Designing a minibinder against a nucleoside 2-deoxyribosyltransferase

The target is a nucleoside 2-deoxyribosyltransferase from Actinomycetota, or possibly one domain of it.

Target sequence: MAGERCVYIASPLRFADSSREYLGTVMAALRGHGFDCLDPWDDADGSIEAGLAQAEAIVDRAARVAALAAADEAIGRRNAAMIERARGVFAVLDGVDVDSGTASEIGFAAACGLPIVGLRTDWRRTGDNEGCVVNLQVEYFIRSTGGAVFRQLDAAAARLAVLVAS

Starting binder sequence: MTRRRLPESDYDALDEEYLEAMERGEPELAAALSRLMAEFIRAMFGPEETAEIQRRNRERRERYRRRYR

Predicted complex (target, then binder):
Amino acid sequence: MAGERCVYIASPLRFADSSREYLGTVMAALRGHGFDCLDPWDDADGSIEAGLAQAEAIVDRAARVAALAAADEAIGRRNAAMIERARGVFAVLDGVDVDSGTASEIGFAAACGLPIVGLRTDWRRTGDNEGCVVNLQVEYFIRSTGGAVFRQLDAAAARLAVLVAS
Amino acid sequence: MTRRRLPESDYDALDEEYLEAMERGEPELAAALSRLMAEFIRAMFGPEETAEIQRRNRERRERYRRRYR
């Protein structure tokens, strides 16, 4: 069950505490549509936070930079592995521009053959021209998997449910 | 097709009503419209269209696995 309905939540790391509540709402809606959520922000054993804190505590600057780069690489590998195990991707596209981490994850997931949907609740268009709502390359990858960009959480979740269902 | 396809114009009309409800501060109406729009999404694609999309995604996934795994 978990492997067949697991979807990766592609969302910016820099959301404030109010954005954590919003993410909870997104995950609750996805669960209501039958999904289990792979949340890259879930650091239940605290190992990501501890690894970063340990690296930040290094006094020598060159060593600190190297340790942070290694910790960042480990986070990147973890997130890529989560995407590869997923059956689909739900991307939060809110913000002035699509977050670069989110955009990167969308491109990777499209190449992996995962269906992708986007949620953008801010109806202001920030795309490259009148033909797109967000960055044209982000939209292309989403649409190339059968997804679309939606204003409504339930519509986005329903589209993903159609694409993941079998 | 064995089932009727819902027109995109009907979805767009609901999206417009949703936006108006949000602008008027009518969250209960907006929520109801959102649920109806989700039902439209589930009805918009016939099983043949859905299967074709899923097949294309599986082909990309298989190509990825062969190349990078």
């Amino acid at each position: 069950m978990a492997g067949e309905r697991c979807v990766y939540i592609a969302s910016p790391l820099r959301f404030a505490d109010s954005s954590r509540e919003y993410l909870g709402t997104v995950m609750a809606a996805l669960r209501g549509h039958g999904f289990d959520c792979l949340d890259p922000w879930d650091d239940a054993d605290g190992s990501i936070e501890a690894g970063l804190a340990q690296a930040e505590a290094i006094v020598d600057r060159a060593a600190r930079v190297a340790a942070l780069a290694a910790a960042d690489e480990a986070i990147g590998r973890r997130n890529a592995a989560m995407i590869e195990r997923a059956r689909g991707v739900f991307a939060v596209l809110d913000g002035v521009d699509v977050d670069s981490g989110t955009a990167s994850e969308i491109g990777f997931a499209a190449a992996c053959g995962l269906p992708i949907v986007g949620l953008r609740t801010d109806w202001r268009r920030t795309g490259d021209n009148e033909g797109c709502v967000v960055n044209l390359q982000v939209e292309y990858f989403i649409r190339s998997t059968g997804g679309a960009v939606f204003r409504q959480l339930d519509a986005a979740a329903a589209r993903l449910a159609v694409l993941v269902a079998s | 097709m064995t089932r009727r396809r819902l027109p995109e114009s009907d979805y767009d009309a609901l999206d417009e009503e949703y936006l108006e409800a949000m602008e008027r501060g009518e969250p209960e109406l907006a929520a109801a419209l959102s649920r109806l729009m989700a039902e439209f999404i589930r009805a918009m694609f016939g099983p043949e269209e859905t299967a074709e999309i899923q097949r294309r995604n599986r082909e990309r996934r298989e190509r990825y696995r062969r190349r990078y795994r």

Every structure and every effect on binding described here is a computed prediction rather than a measurement.

The first mutant carries Thr50Val, in the binder's third helix, and its predicted binding is much stronger than that of the starting design. Thr50 only grazes the target's Val162, whereas Val50 settles against it. Threonine and valine are nearly the same size and both branch close to the backbone, so the substitution amounts to trading a hydroxyl for a methyl group. The target's valine side chain has nothing to offer a hydroxyl, and the likely gain is a better hydrophobic match. This mutant becomes the template, the best design so far and the one on which further substitutions are made.

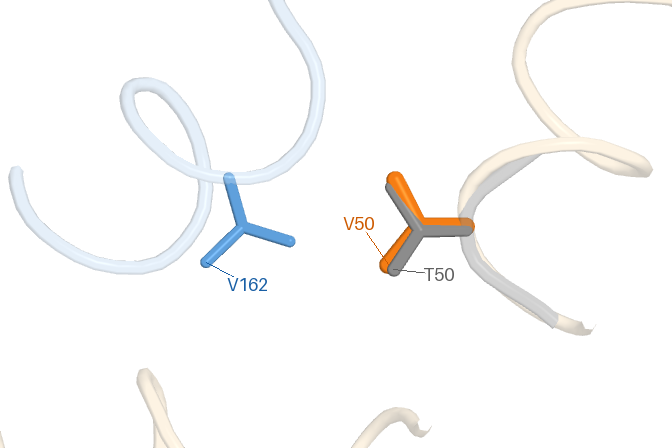
Thr50Val beside the target's Val162, with the old side chain in gray, the new one in orange and the target in blue. Dashes in these pictures mark polar contacts in a single prediction; the description keeps to bonds found in a majority of the models.

Arg61Phe, farther along the same helix, makes predicted binding much weaker. The binder's Arg61 lies against the target's Cys112 and donates a hydrogen bond to the backbone of the target's Glu84. Phenylalanine keeps the contact with the cysteine but has no donor for that bond. Other contacts shift too: the binder's Tyr64 leaves the target's Phe108, its Leu19 leaves Trp123, and its Tyr18 picks up Arg151. The missing hydrogen bond is a plausible cause, although the bulk of the ring could also matter. The template keeps Arg61.

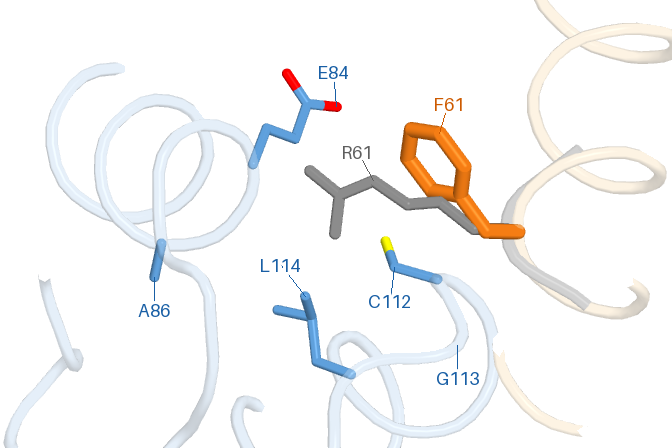
Arg61Phe with the target's Glu84, Cys112 and their neighbors.

The next mutant combines Leu19Asp in the first helix with Ala38Phe in the second. Predicted binding is far weaker, and the binder can no longer be placed reliably on the target. In the template, Leu19 rests against the target's Trp123 and Arg151, and Ala38 against its Asp154. Aspartate puts a charge where a hydrophobic side chain meets a tryptophan, while phenylalanine needs far more room than alanine. Either could be the problem, and neither is kept.

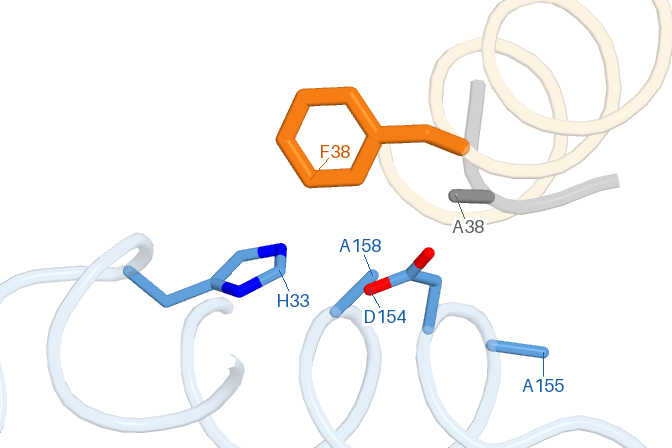
Ala38Phe near the target's His33, Asp154, Ala155 and Ala158.

With Arg61Leu, predicted binding is again much weaker. Like phenylalanine, leucine stays against the target's Cys112 and gives up the hydrogen bond to the Glu84 backbone. The binder's Leu19 again loses the target's Trp123, and new contacts from its Tyr18 to Arg151 and its Phe45 to Val162 do not compensate. Since an aromatic and a smaller aliphatic side chain both do badly, ring size alone is an unlikely explanation. The position seems to need what arginine supplies, a long reach ending in a charged hydrogen bond donor, and Arg61 stays.

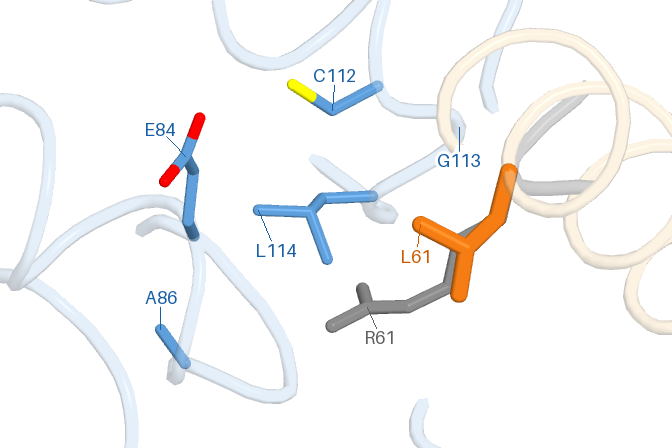
Arg61Leu with the target's Glu84, Cys112 and surrounding residues.

Pairing Ile41Asn with Asn57Thr gives far weaker predicted binding and no dependable model of the complex. The template's Ile41, in the second helix, nestles among the target's Phe150, Ala155, Ala158 and Arg159, a largely nonpolar setting that would poorly repay an amide for shedding its water. Its Asn57, in the third helix, touches the target's Gly113 and Thr145 and hydrogen bonds to the Thr145 backbone, which the shorter threonine may not reach. Both substitutions threaten a well-matched contact, so the loss cannot be assigned to one. The template is unchanged.

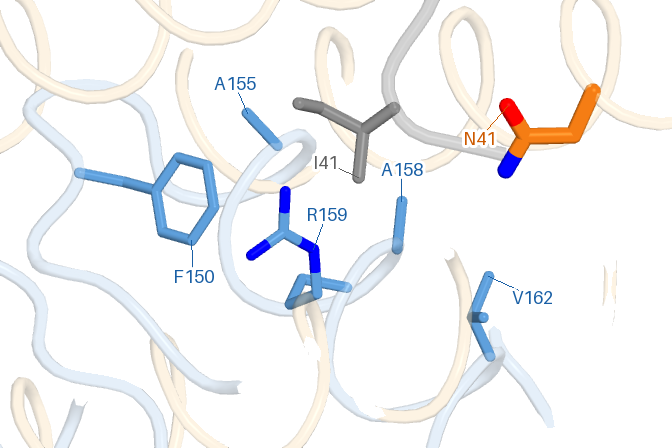
Ile41Asn laid onto the template's pose, among the target's Phe150, Ala155, Ala158, Arg159 and Val162.

Asp15Glu and Ala38Val together make predicted binding stronger. In the first helix, Asp15 forms a salt bridge with the target's Arg151 and a hydrogen bond with its Gln152. The longer Glu15 still lies along Arg151 but bonds to its backbone instead, and the binder's neighboring Glu16 takes over the salt bridge. In the second helix, Ala38 touches just the target's Asp154, while Val38 also reaches His33 and Ala158, suggesting that it fills space alanine leaves open.

The surroundings adjust as well. The binder's Ser34 gains a hydrogen bond to the target's Gln152 and its Ile53 meets Gly146, while the bonds from its Tyr11 to Gln152 and its Arg42 to His33 disappear. The improvement belongs to the pair, and both substitutions enter the template.

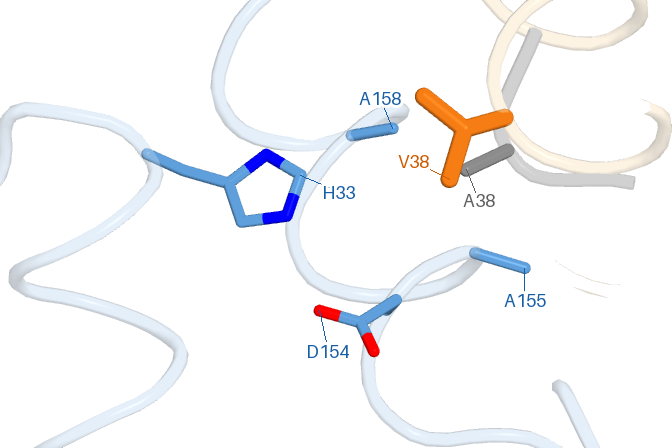
Ala38Val beside the target's His33, Asp154, Ala155 and Ala158.

Predicted binding becomes much weaker when Val38Ser is combined with Arg42Met, a helical turn away. Ser38 makes a hydrogen bond to the backbone of the target's Asp154 but surrenders valine's packing against His33, Asp154 and Ala158. Met42 sits against the target's Ala158 and Val162, where Arg42 only brushes His33 and Val162. The salt bridge from the binder's Glu16 to the target's Arg151 is also lost. Each new side chain finds a contact, yet these apparently do not repay the lost packing or charge. Val38 and Arg42 remain.

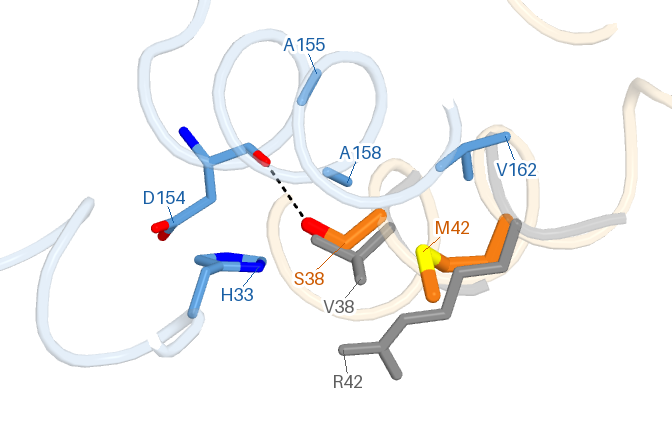
Val38Ser and Arg42Met with the target's His33, Asp154, Ala158 and Val162.

A mutant with Tyr18Leu and Arg42Lys also has much weaker predicted binding. Leu18, in the first helix, touches the target's Gln152 as Tyr18 does, and Lys42 has only a glancing contact with the target's Val162, much like the arginine. The clearest difference is that the binder's Ser34 loses its hydrogen bond to Gln152. Perhaps the tyrosine ring helps hold that glutamine in place, but the contacts do little to explain so large a drop. Neither substitution is adopted.

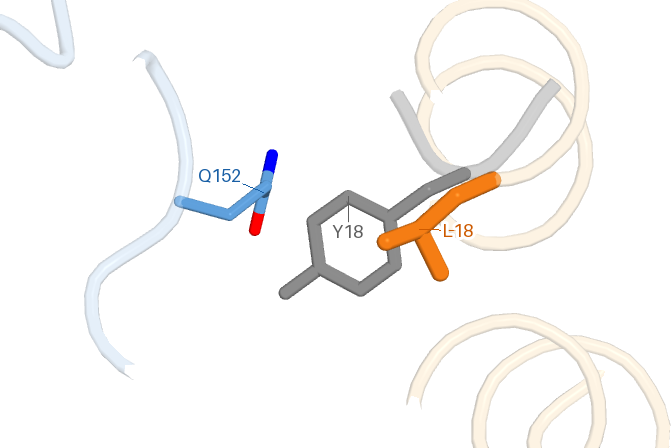
Tyr18Leu next to the target's Gln152.

Phe45Trp, in the loop between the second and third helices, leaves predicted binding about the same. Phe45 leans on the target's Arg159, and the larger Trp45 extends to Gly146, Val162 and Leu163 as well. However, the binder's Ile53 loses its own contacts with Gly146 and Leu163, and its Val38 loses His33. Tryptophan seems largely to take over surface that a neighbor already covers, which would explain the lack of gain. The template retains Phe45.

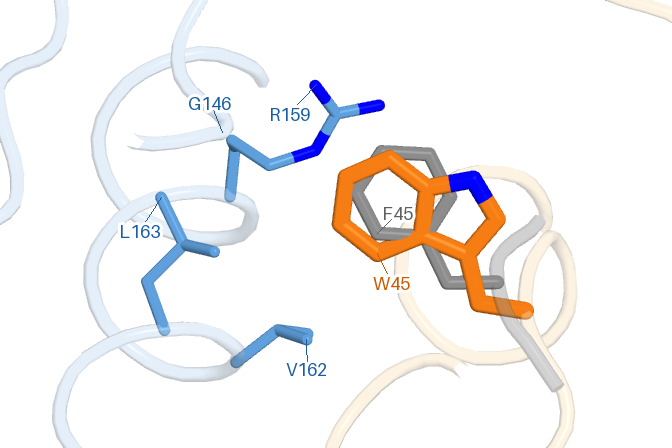
Phe45Trp with the target's Gly146, Arg159, Val162 and Leu163.

There is likewise little change in predicted binding with Arg65Lys, near the end of the third helix. Arg65 makes only slight contact with the target's Glu84, and Lys65 has no consistent partner on the target. The positive charge is preserved and there is little contact to lose, which probably accounts for the tolerance. Arg65 stays in the template.

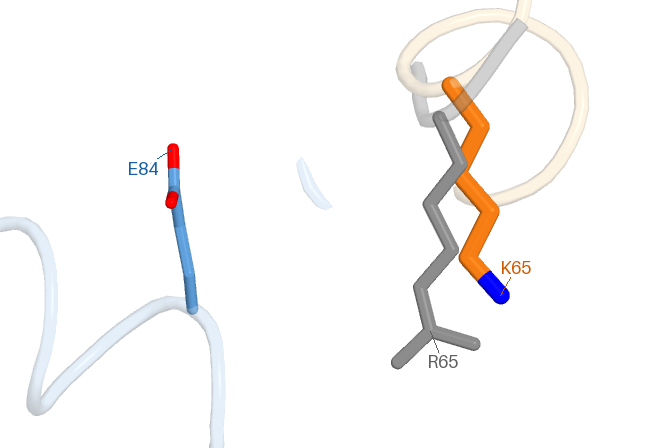
Arg65Lys near the target's Glu84.

Asn57Tyr with Arg60Tyr makes predicted binding far weaker and leaves the binder's position uncertain. In the template, Asn57 hydrogen bonds to the backbone of the target's Thr145, while Arg60 skims the target's Ala110, Ala111, Gly113, Ser144 and Thr145. Tyrosine is unlikely to reproduce the short reach of the asparagine, and two rings on the same face of the third helix may crowd the interface. Both mutants that replace Asn57 fare badly, though each has another substitution that could be responsible. The tyrosines are dropped.

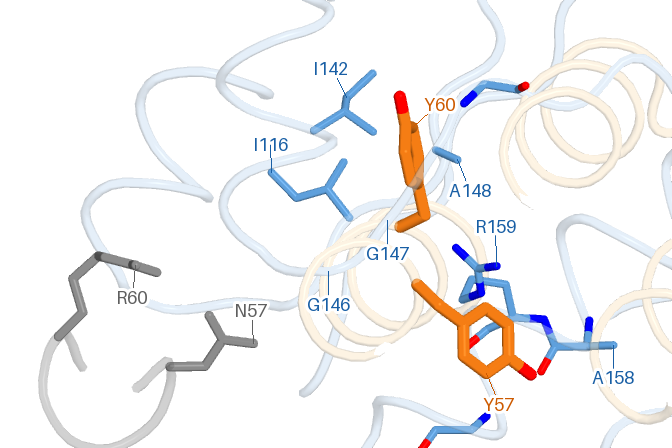
Asn57Tyr and Arg60Tyr laid onto the template's pose, with target residues including Ile116, Ile142, Gly146, Val149 and Arg159.

Back in the loop, Phe45Leu has essentially no effect on predicted binding. Leucine rests against the target's Arg159 just as phenylalanine does. An arginine offers both a flat charged end and a stretch of hydrocarbon, and this result suggests that ordinary nonpolar contact serves as well here as an aromatic ring. The template stays as it is.

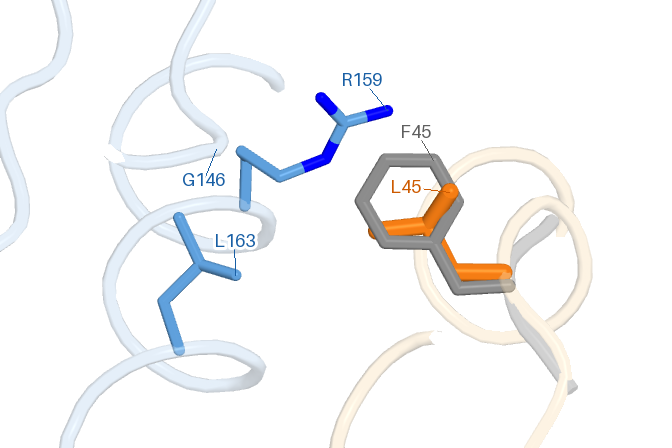
Phe45Leu with the target's Gly146, Arg159 and Leu163.

Predicted binding also holds level with Phe45Met. The flexible methionine makes only light contact with the target's Gly146, Arg159 and Leu163, in place of phenylalanine's firmer contact with Arg159. With tryptophan, leucine and methionine all comparable to the original, the exact shape of this hydrophobic side chain appears to matter little. Phe45 is kept.

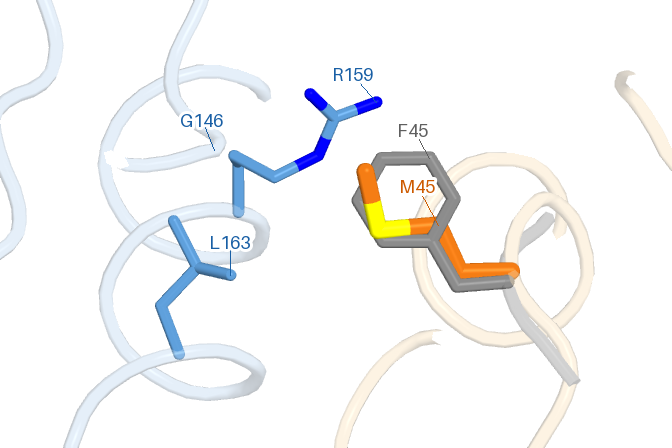
Phe45Met beside the target's Gly146, Arg159 and Leu163.

The combination of Ser34Tyr and Arg60Gln gives stronger predicted binding. Ser34, in the second helix, offers a hydrogen bond to the target's Gln152. Tyr34 instead lies against Gln152 and Asp154 and hydrogen bonds to both the side chain and the backbone of Asp154, so it combines packing with polar contact. In the third helix, Gln60 replaces the loose contacts of Arg60 with a hydrogen bond to the backbone of the target's Ala111 and close contact with Gly113.

Meanwhile the binder's Glu15 trades its bond to the target's Arg151 backbone for one to Gln152, and its Tyr11 eases away from Phe150 and Ala155. Both new side chains look better suited to their surroundings, but their contributions cannot be separated. This mutant becomes the template.

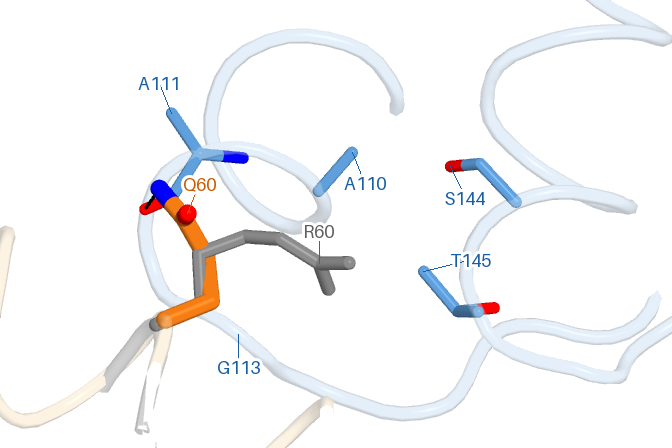
Arg60Gln with the target's Ala110, Ala111, Gly113, Ser144 and Thr145.

Tyr11Met and Arg65His, near opposite ends of the binder, together make predicted binding much weaker, with no trustworthy placement on the target. In the template, Tyr11 only brushes the target's Phe150, Gln152 and Ala155, and Arg65 only brushes its Glu84. Such light contacts do not explain the result. Tyrosine might support the binder's own fold, or a positive charge near Glu84 might help, since lysine preserves it and histidine mostly does not. Neither substitution is carried forward.

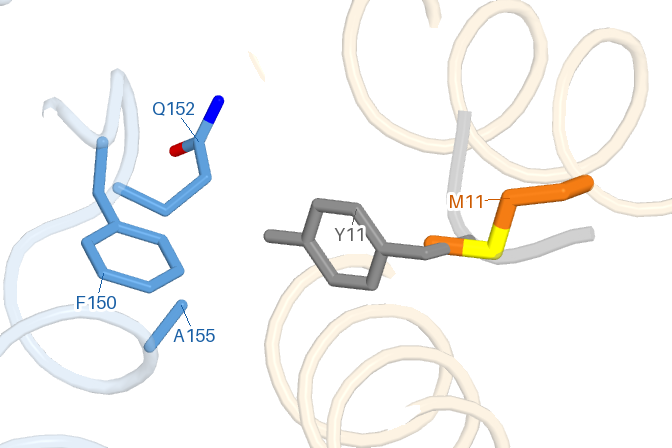
Tyr11Met laid onto the template's pose, near the target's Phe150, Gln152 and Ala155.

When Tyr11His is paired with Glu15Tyr, predicted binding is far weaker and the modelled complex is again unreliable. The template's Glu15 runs along the target's Arg151 and hydrogen bonds to its Gln152. Tyrosine removes a negative charge beside that arginine and adds a bulky ring, while histidine alters the lightly engaged position 11 one turn away. Glu15 has the more obvious contacts to lose, but this mutant cannot tell the two effects apart. The template keeps both residues.

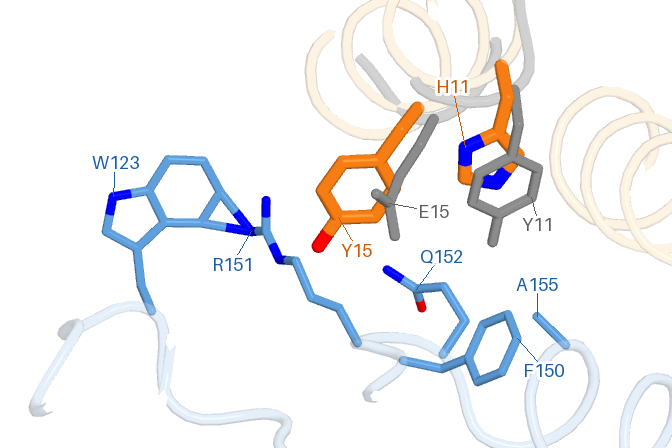
Tyr11His and Glu15Tyr laid onto the template's pose, with the target's Trp123, Phe150, Arg151, Gln152 and Ala155.

Glu15Tyr together with Val50Met yields much weaker predicted binding, and no convincing bound arrangement emerges. Besides replacing the glutamate that meets the target's Arg151 and Gln152, this mutant puts a longer, more flexible side chain where Val50 fits against the target's Val162. Tyr15 has now done badly with two different partners, which casts suspicion on it without clearing Met50. Both are discarded.

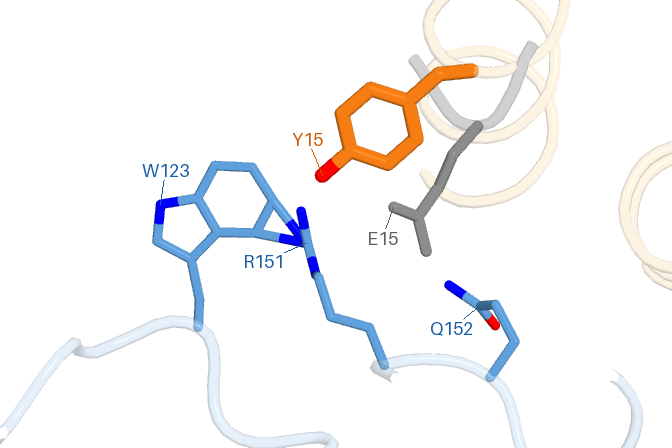
Glu15Tyr laid onto the template's pose, beside the target's Trp123, Arg151 and Gln152.

The best design overall is the template carrying Asp15Glu, Ser34Tyr, Ala38Val, Thr50Val and Arg60Gln. Its predicted binding is much stronger than that of the starting design, and its interface is modelled with confidence.

Final binder sequence: MTRRRLPESDYDALEEEYLEAMERGEPELAAALYRLMVEFIRAMFGPEEVAEIQRRNREQRERYRRRYR

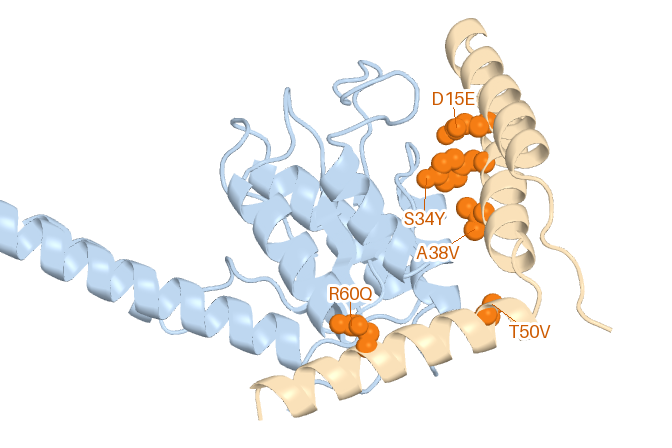
The final complex, with the target in pale blue, the binder in pale orange and the side chains that differ from the start as orange spheres.

The predictions favor a binder that covers the target's surface from Phe150 to Leu163 with well-fitted hydrophobic side chains. The clearest case is the binder's Val50 against the target's Val162, the only substitution to help on its own. Alongside it, the binder's Ile41 sits among Phe150, Ala155, Ala158 and Arg159, its Val38 meets Asp154, and its Ile53 covers Gly146 and Leu163. Binder position 45 accepts a range of hydrophobic residues, with no predicted reward for extra size.

Around this patch, the predictions favor polar groups with the right reach. The binder's acidic Glu15 suits the target's Arg151 and Gln152, its Tyr34 bonds to Asp154, and its Tyr18 and Met37 rest against Gln152. The third helix bonds mainly to the target's backbone: Gln54 to Val162 and Leu163, Asn57 to Thr145, Gln60 to Ala111, and Arg61 to Glu84. The binder's Tyr64 and Arg69 also engage Glu84, though they were never varied.

The firmest thing to avoid is a hydrophobic replacement for the binder's Arg61. Evidence from paired substitutions, and therefore less certain, also argues against polar residues at binder positions 38 and 41, aspartate at 19, large rings at 15, 38, 57 and 60, and replacing Tyr11, Tyr18, Arg42 or Asn57.